Student: The target is the jacalin-type lectin domain-containing protein from Lyophyllaceae.

Target sequence: MLPALVVSEAVGYATTSDPKNTFDDLKDVGLWPAHQYIKKVTSISVWIGAAKPNGIEITYQLSNTTQPSVQMHGQRSGTQKTVTVAGESDDFFVGIFGAIDDNPDQPTLRRIGFLVYNKDTGALTQQGPFPDATVTTKNIVGFTSLGLIVGFSGTSASNGNLDTVAVYKVQSGGSTNVGISKFFLN

Starting minibinder: MDVLEKFLKFLEERGLFDPKDATVEETDEEDFTIFRLKSSDGSSSNFDAIRSKKGNSYVVVVNGKVYLLR

Predicted starting complex, target first:
């Protein structure tokens, strides 16, 4: 049983407030008071448009059935990039990172990437961002959310394109604030 | 010197936070530890790290850019 879940701040720009344009994979696959539990994210695909992600598809391994749940958000338009971790492998998705426009009124999602952790070796690897970063990243602001990812939520546009993304992360140990002045005292 | 300490000093030298008014939010999980720099005004920063407990590697993310440290 997952001890606690936290949800990240959503990244991107919601172009509509219509509730039908929201998605929440934990709700859609029945987490709490759910008859199904998400055990592991096993695949993430991003469809890359000319200047941004158009869609994201997430495959979930569930704890109460062998049939995976596939949740598609946005449009399968443009180039597809897929990151797969097998359900029985030691690889896990442990973060998202990327960029949004440096425009607080319209912080459009421009890039999203993923961190993968291998439980056996302790290795951390970067996947993406998607689309690939360019040397010219003018007028963008970065985002990061780290933790064991077990679900995605967000919004789509009225035309179906992906607007915003947030992640559900496991937080079993709680958080503490640690003073850092000890590294900078004279 | 701890990799996280080196990175925090790099940020401080560039004026990206005030160490007197900043803290690191530490989340300790079974397989890794996550750090997030918190600014004094309560706003979240874009400076995060994850330390693998099994290996010697760290990942630091600064404003959405990933740095693999060893």
């Amino acid at each position: 049983m997952l001890p606690a879940l936290v949800v990240s701040e959503a990244v991107g720009y919601a172009t509509t407030s219509d509730p039908k344009n929201t998605f929440d994979d934990l709700k859609d696959v029945g987490l709490w008071p759910a008859h199904q539990y998400i055990k592991k994210v096993t695949s993430i695909s991003v469809w890359i448009g000319a200047a941004k992600p158009n869609g994201i598809e997430i495959t979930y391994q569930l704890s109460n059935t062998t049939q995976p749940s596939v949740q598609m958000h946005g449009q399968r338009s443009g180039t597809q990039k897929t990151v797969t971790v097998a359900g029985e492998s030691d690889d896990f998705f442990v973060g998202i990172f990327g960029a949004i426009d440096d425009n607080p009124d319209q912080p459009t999602l421009r890039r999203i990437g993923f961190l993968v952790y291998n439980k056996d070796t302790g290795a951390l690897t970067q996947q993406g961002p998607f689309p690939d970063a360019t040397v010219t990243t003018k007028n963008i602001v970065g985002f990061t959310s780290l933790g064991l990812i077990v679900g995605f939520s967000g919004t789509s546009a009225s035309n179906g394109n992906l607007d915003t993304v947030a992640v559900y992360k496991v937080q079993s140990g709680g958080s503490t604030n640690v003073g850092i002045s000890k590294f900078f005292l004279n | 010197m701890d990799v996280l300490e080196k990175f925090l000093k790099f940020l401080e030298e560039r004026g990206l936070f005030d160490p007197k008014d900043a803290t690191v939010e530490e989340t300790d999980e079974e397989d890794f530890t996550i750090f997030r720099l918190k600014s004094s005004d309560g706003s979240s920063s874009n400076f995060d790290a994850i330390r693998s407990k099994k290996g010697n590697s760290y990942v630091v993310v600064v404003n959405g850019k990933v740095y693999l440290l060893r």

All structures and binding changes here are a computational model's predictions, not experimental observations.

What happens if we mutate the binder's lysine 20 to glutamate, threonine 27 to glutamate and lysine 65 to valine?

Tutor: This mutant is a poorer predicted binder, so the starting design remains the parent. On the binder's first strand, Thr27 hydrogen-bonds to target Ser175 and rests against Gln171. The longer glutamate gives up both to bond with target Ser172. Positions 20 and 65 make no lasting target contact before or after, so that exchange is the likeliest cause.

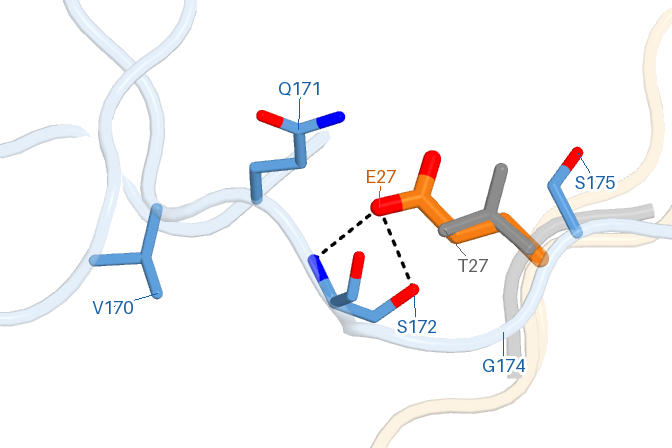
Threonine 27 to glutamate, with the old side chain gray, the new one orange, and target residues including Gln171, Ser172 and Ser175 blue. The close-ups each come from a single predicted structure, whose polar contacts are dashed; a bond that most other predictions lack is treated as absent in the text.

Student: What about phenylalanine 17 to leucine, glutamate 29 to phenylalanine and aspartate 48 to tyrosine?

Tutor: The combination is computed to be unfavorable. Leu17 keeps the contacts with target Ile180 and Phe184, and Tyr48 those with Thr144 and Leu146. The binder's loop residue Glu29, however, hydrogen-bonds to the side chain and backbone of target Ser172. A phenyl ring can only lean on that serine, which may explain the decline.

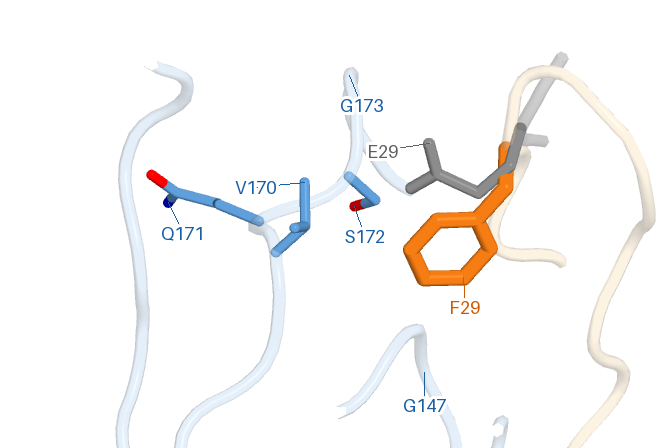
Glutamate 29 to phenylalanine, beside target Gln171 and Ser172.

Student: And glutamate 12 to leucine with threonine 23 to valine?

Tutor: They are predicted to be harmless but bring no gain, so the parent stays. In the binder's helix, leucine lies against target Phe184 just as glutamate does. On the first strand, Thr23 only grazes target Asn177 and Val178, and the similarly shaped valine settles against Asn177.

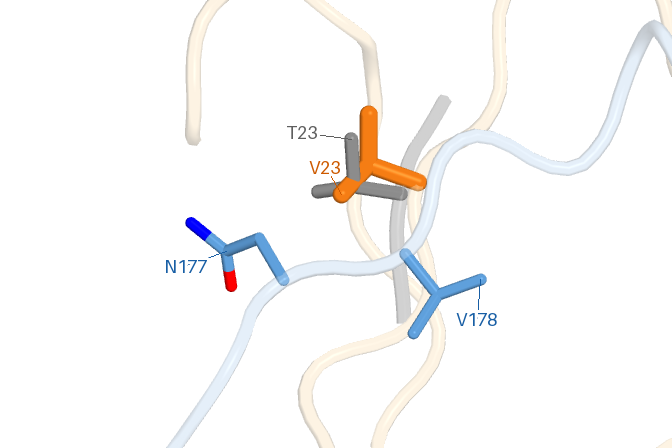
Threonine 23 to valine, near target Asn177 and Val178.

Student: How does valine 24 to phenylalanine with aspartate 31 to proline fare?

Tutor: It is predicted to bind much more weakly. Binder Val24 pairs its backbone with target Val178 and nestles against Ile180; phenylalanine does neither, perhaps because it is too bulky. In the loop, Pro31 still touches target Tyr117 but loses the backbone hydrogen bond to it, and proline has no amide hydrogen to donate. The binder shifts, and its Leu8 and Glu12 leave target Phe184. Either mutation could be responsible.

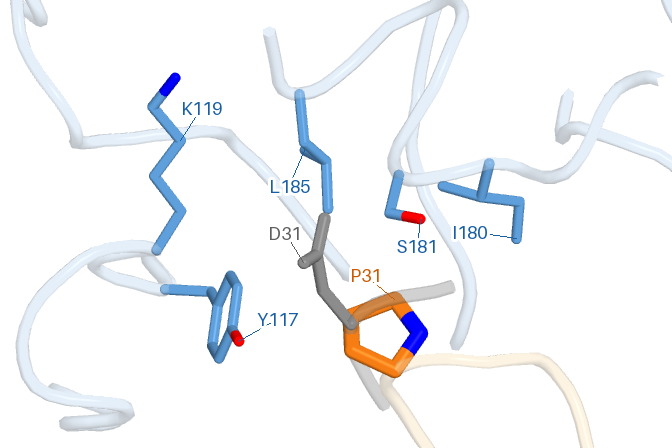
Aspartate 31 to proline, with target Tyr117, Lys119 and Leu185.

Student: Suppose we change glutamate 26 to glycine and aspartate 31 to asparagine.

Tutor: That is predicted to be harmful. Both keep their backbone hydrogen bonds, but Gly26 has no side chain to lay on target Val178, and Asn31 loses touch with target Lys119. Glycine may loosen the first strand, while asparagine removes a negative charge near that lysine. Binder Glu12, Phe17 and Pro19 also part from target Phe184.

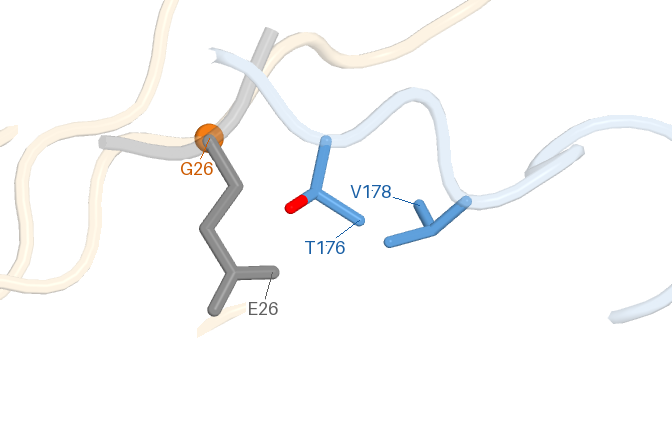
Glutamate 26 to glycine, next to target Thr176 and Val178.

Student: What of threonine 23 to valine, serine 40 to lysine and aspartate 48 to tyrosine?

Tutor: This mutant is predicted to bind more tightly and becomes the parent. Val23 only brushes the target, and position 40, in a loop, stays clear of it. On the fourth strand, Tyr48 meets target Thr144 and Leu146 as aspartate does, but a ring plausibly suits that largely nonpolar patch better than a charge. Binder Ser52 also gains a hydrogen bond to target Tyr117. Tyr48 is an appealing explanation, though it is not isolated and also appears in an earlier, poorer mutant.

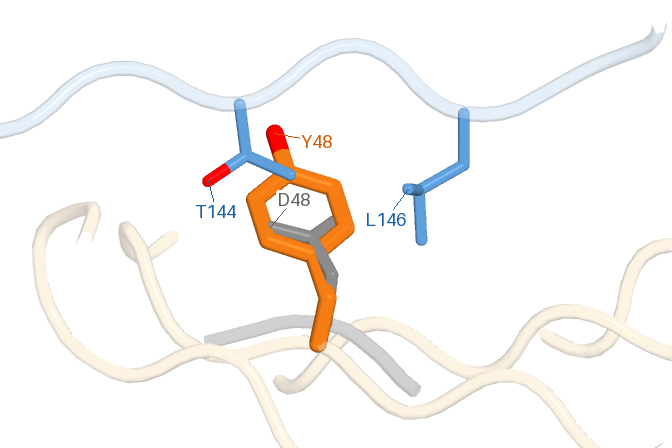
Aspartate 48 to tyrosine, by target Thr144 and Leu146.

Student: On that parent, what about isoleucine 50 to leucine and valine 59 to alanine?

Tutor: The pair is computed to be favorable, and both are carried into a new parent. Leu50 retains isoleucine's contacts with target Leu124 and Leu146. On the neighboring strand, the smaller Ala59 largely withdraws from target Leu115 and Leu124, while binder Leu68 now reaches Leu124. The hydrophobic side chains may fit together more comfortably, but we cannot credit either mutation alone.

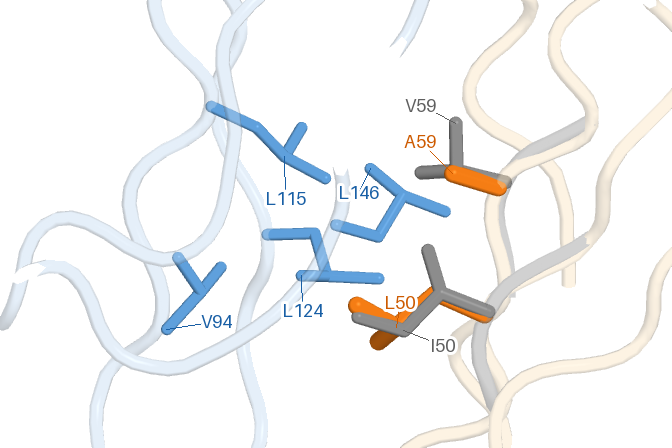
Isoleucine 50 to leucine and valine 59 to alanine, among target Val94, Leu115, Leu124 and Leu146.

Student: How about glutamate 12 to isoleucine and glutamate 25 to lysine?

Tutor: The result is a poorer predicted binder. Ile12 still touches target Phe184, and Lys25, on the first strand, still touches Ser175, so their own contacts do not explain it. Around the helix, contacts reshuffle: binder Phe17 and Pro19 leave Phe184 as Glu5 and Lys9 reach it. Isoleucine's weaker helix preference or the charge reversal could contribute.

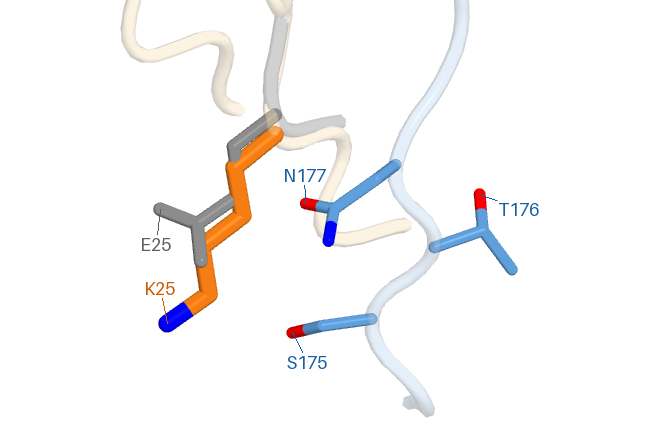
Glutamate 25 to lysine, alongside target Ser175, Thr176 and Asn177.

Student: And lysine 54 to arginine with valine 66 to isoleucine?

Tutor: Predicted binding is about the same, and we keep the parent. In its loop, Arg54 trades contact with target Thr121 for a hydrogen bond to the backbone of Asp120. On the sixth strand, Ile66 keeps valine's contacts with target Phe97 and Gln126 and extends to Leu115. Both preserve the original chemistry, which may be why they are tolerated.

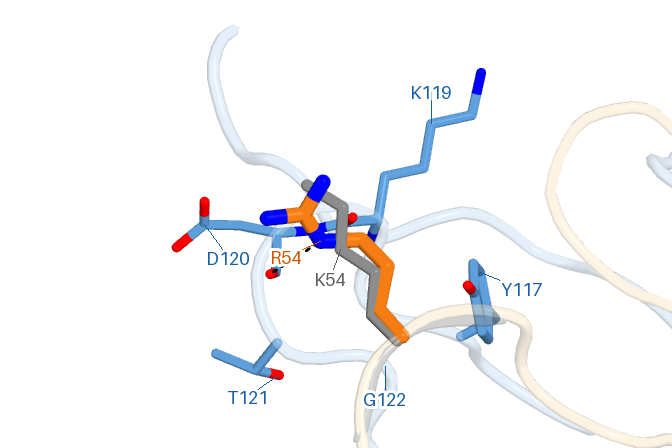
Lysine 54 to arginine, near target Asp120 and Thr121.

Student: What if valine 66 to isoleucine comes with phenylalanine 17 to proline?

Tutor: Then the mutant is predicted to bind more weakly. Ile66 makes the same contacts as in the previous mutant, so suspicion falls on the loop after the helix. There Phe17 covers target Ile180 and Phe184, whereas the short, rigid proline holds on to neither.

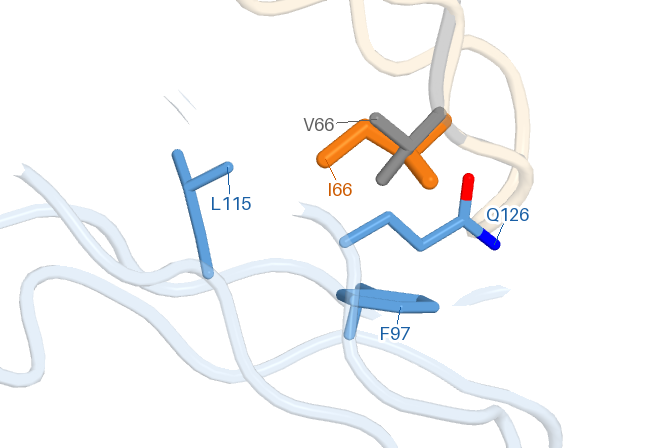
Valine 66 to isoleucine, with target Phe97, Leu115 and Gln126.

Student: Consider glutamate 12 to leucine, asparagine 63 to serine and valine 66 to histidine.

Tutor: Together they are predicted to be very harmful. Leu12 stays on target Phe184 and is tolerated in an earlier mutant, which points to the other two. The binder's loop residue Asn63 hydrogen-bonds to the backbone of target Gly142, a bond the shorter serine loses. His66 still touches target Phe97 and Gln126, but its polar ring may fit poorly there, and nearby binder Leu68 loses target Thr125 and Gln126.

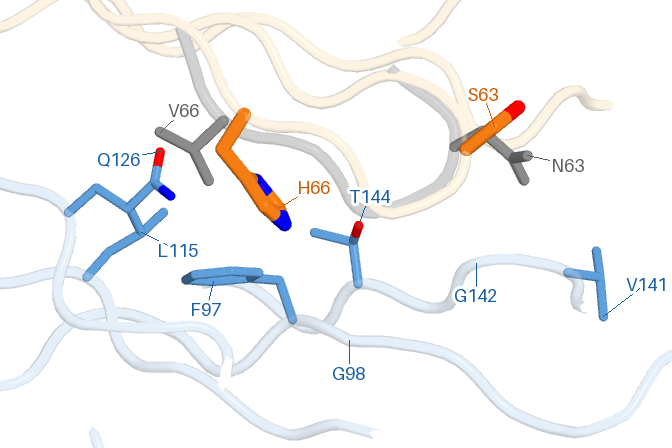
Valine 66 to histidine and asparagine 63 to serine, with target Phe97, Gln126 and Gly142.

Student: What do phenylalanine 32 to tyrosine and isoleucine 34 to threonine do?

Tutor: They are computed to be unfavorable. Both add a hydroxyl to the binder's second strand. Tyr32 stays against target Val94 and Tyr117, swapping contact with Gly147 for a hydrogen bond to the Leu148 backbone. Thr34, like isoleucine, touches target Leu146, but with less nonpolar surface. Burying polar groups here may cost more than the new bond repays.

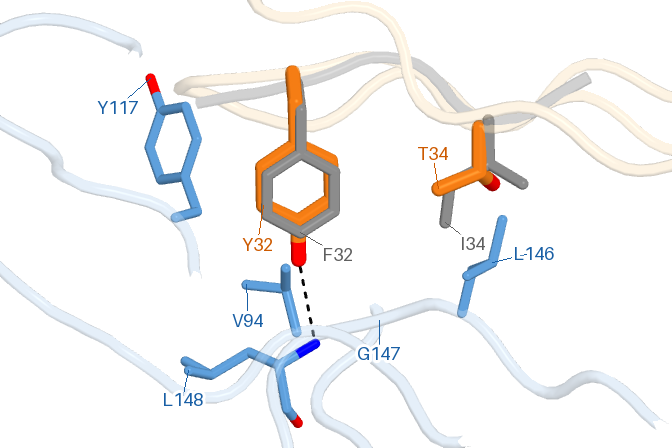
Phenylalanine 32 to tyrosine and isoleucine 34 to threonine, facing target Val94, Tyr117, Leu146 and Leu148.

Student: And glutamate 26 to phenylalanine, phenylalanine 32 to leucine and tyrosine 48 to phenylalanine?

Tutor: This is a poorer predicted binder. Phe26 keeps its backbone bond to target Thr176 but loses Val178. The smaller Leu32 holds target Val94 and Tyr117 without reaching Gly147, while Phe48 preserves tyrosine's contacts. Binder Asp28 also loses its backbone pairing with target Gly174. A looser fit around position 32 is one possible cause.

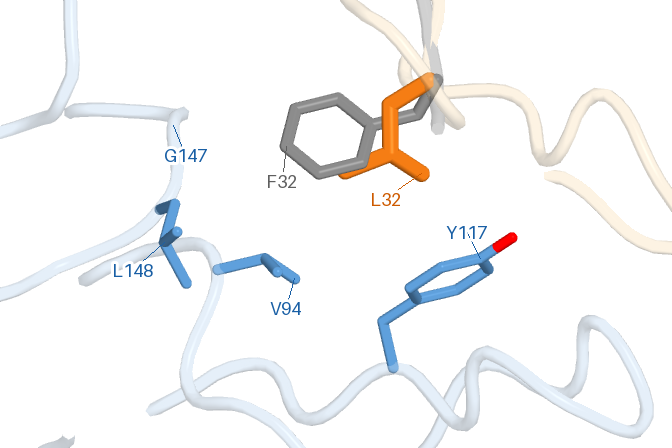
Phenylalanine 32 to leucine, with target Val94, Tyr117 and Gly147.

Student: What about glutamate 29 to isoleucine, lysine 54 to arginine and tyrosine 58 to methionine?

Tutor: The mutant is predicted to bind far more weakly. Ile29 touches target Ser172 but cannot replace glutamate's hydrogen bonds, and it loses Gln171. Arg54, tolerated earlier, here only rests on target Asp120. Position 58, on the fifth strand, skims target Leu124 either way. Losing Glu29 is the clearest suspect, although Tyr58 could matter to the binder's own fold.

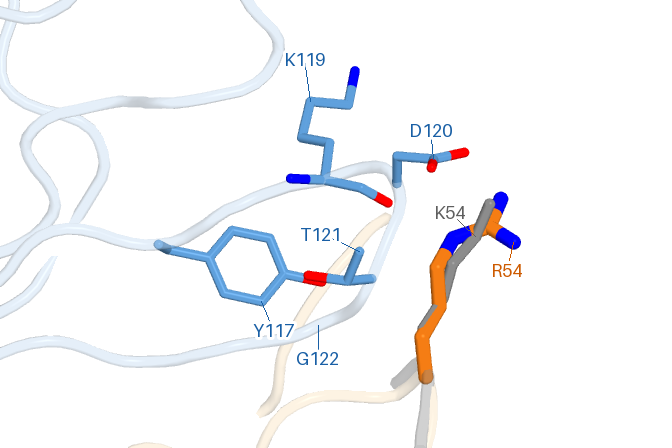
Lysine 54 to arginine, beside target Asp120 and Thr121.

Student: Suppose we take glutamate 12 to serine, phenylalanine 17 to leucine and alanine 22 to serine.

Tutor: These are predicted to be harmless, with no gain to carry forward. Ser12 scarcely reaches target Phe184, and position 22, on the first strand, remains marginal to Ile180. Leu17 loses Ile180 but, unlike proline, stays on Phe184, suggesting that a sizable hydrophobic side chain suffices.

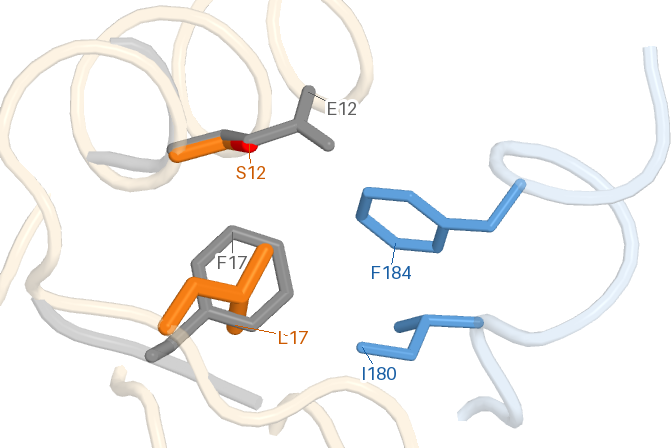
Phenylalanine 17 to leucine and glutamate 12 to serine, near target Ile180 and Phe184.

Student: How do glutamate 26 to serine, isoleucine 34 to valine and valine 66 to glutamine fare?

Tutor: They are computed to be strongly unfavorable. No reliable bound arrangement emerges, so the new contacts are unknown. In the parent, these positions meet target Thr176 and Val178, Leu146, and Phe97 and Gln126, respectively. Glutamine, like histidine, brings polarity to position 66, but blaming it is a guess.

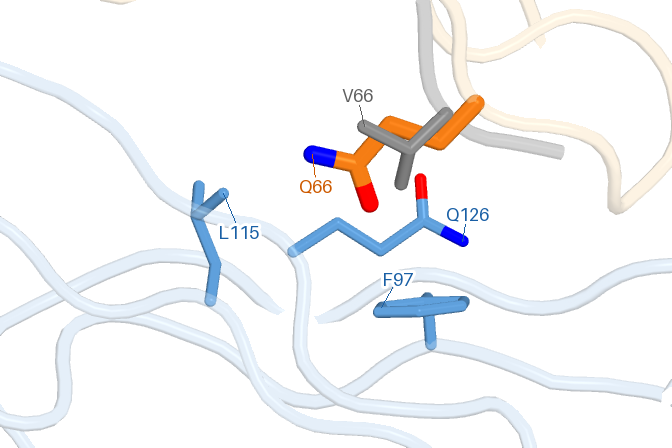
Valine 66 to glutamine, with target Phe97, Leu115 and Gln126.

Student: And alanine 22 to leucine with glutamate 29 to phenylalanine?

Tutor: That gives a much poorer predicted binder. Leu22 makes fuller contact with target Ile180 than alanine does, but Phe29 again forfeits the hydrogen bonds to Ser172. Binder Asp28 and Asn46 also lose their bonds to the target backbone. Every mutant replacing Glu29 has declined, suggesting that its polar contacts matter, though it never changes alone.

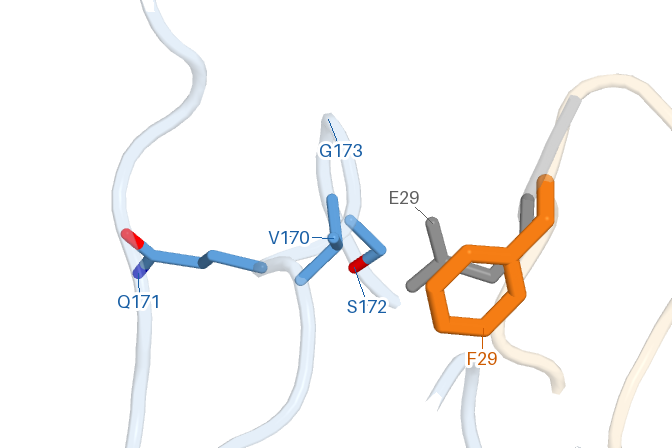
Glutamate 29 to phenylalanine, next to target Gln171 and Ser172.

Student: What about phenylalanine 17 to methionine, glutamate 26 to threonine and glutamate 30 to methionine?

Tutor: Predicted binding is essentially unchanged, so the parent stands. Met17 covers target Ile180 and Phe184 as phenylalanine does, and loop position 30 hardly meets Ser172 in either form. Thr26 keeps the backbone bond to target Thr176 while losing Val178. That side-chain contact therefore seems dispensable, at least with a residue well suited to a strand.

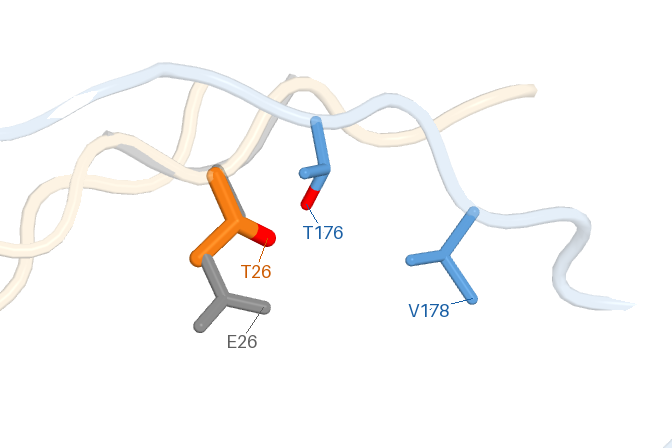
Glutamate 26 to threonine, by target Thr176 and Val178.

Student: Which design is best overall?

Tutor: The current parent, a better predicted binder than the start, with a confidently modelled interface. It carries threonine 23 to valine, serine 40 to lysine, aspartate 48 to tyrosine, isoleucine 50 to leucine and valine 59 to alanine.

Its sequence is: MDVLEKFLKFLEERGLFDPKDAVVEETDEEDFTIFRLKSKDGSSSNFYALRSKKGNSYAVVVNGKVYLLR

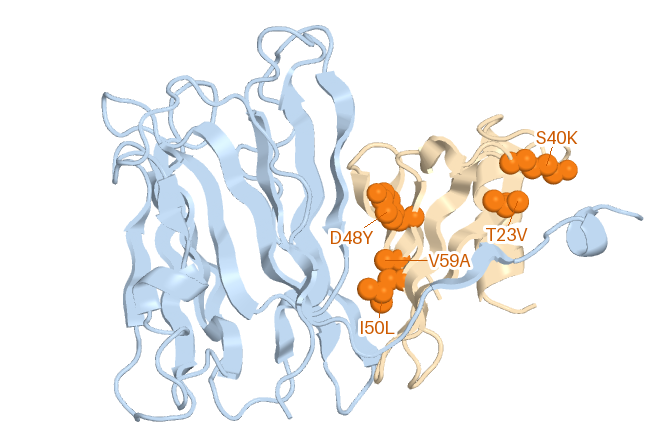
The whole final complex, with the target pale blue, the binder pale orange and the side chains that differ from the start as orange spheres.

Student: So what does this target want from a binder?

Tutor: With the caution that mutations always come in groups, the predictions favor a binder strand whose positions 24, 26 and 28 pair with the backbone of target Val178, Thr176 and Gly174. They favor polar partners too: binder Thr27 for target Ser175, Glu29 for Ser172, Asp31 by Tyr117 and Lys119, and Asn63 for the Gly142 backbone.

Elsewhere they favor well-fitted hydrophobic side chains. Binder Phe32, Ile34, Tyr48 and Leu50, with a small Ala59 alongside, cover the patch around target Val94, Tyr117, Leu124 and Leu146. Valine or isoleucine at 66 suits target Phe97. Binder Leu8 and a phenylalanine, leucine or methionine at 17 cover the region of target Ile180 and Phe184.

The predictions argue against hydrophobic replacements for Glu29, bulk at 24, glycine at 26, proline at 17 or 31, and added polarity at 32, 34 or 66.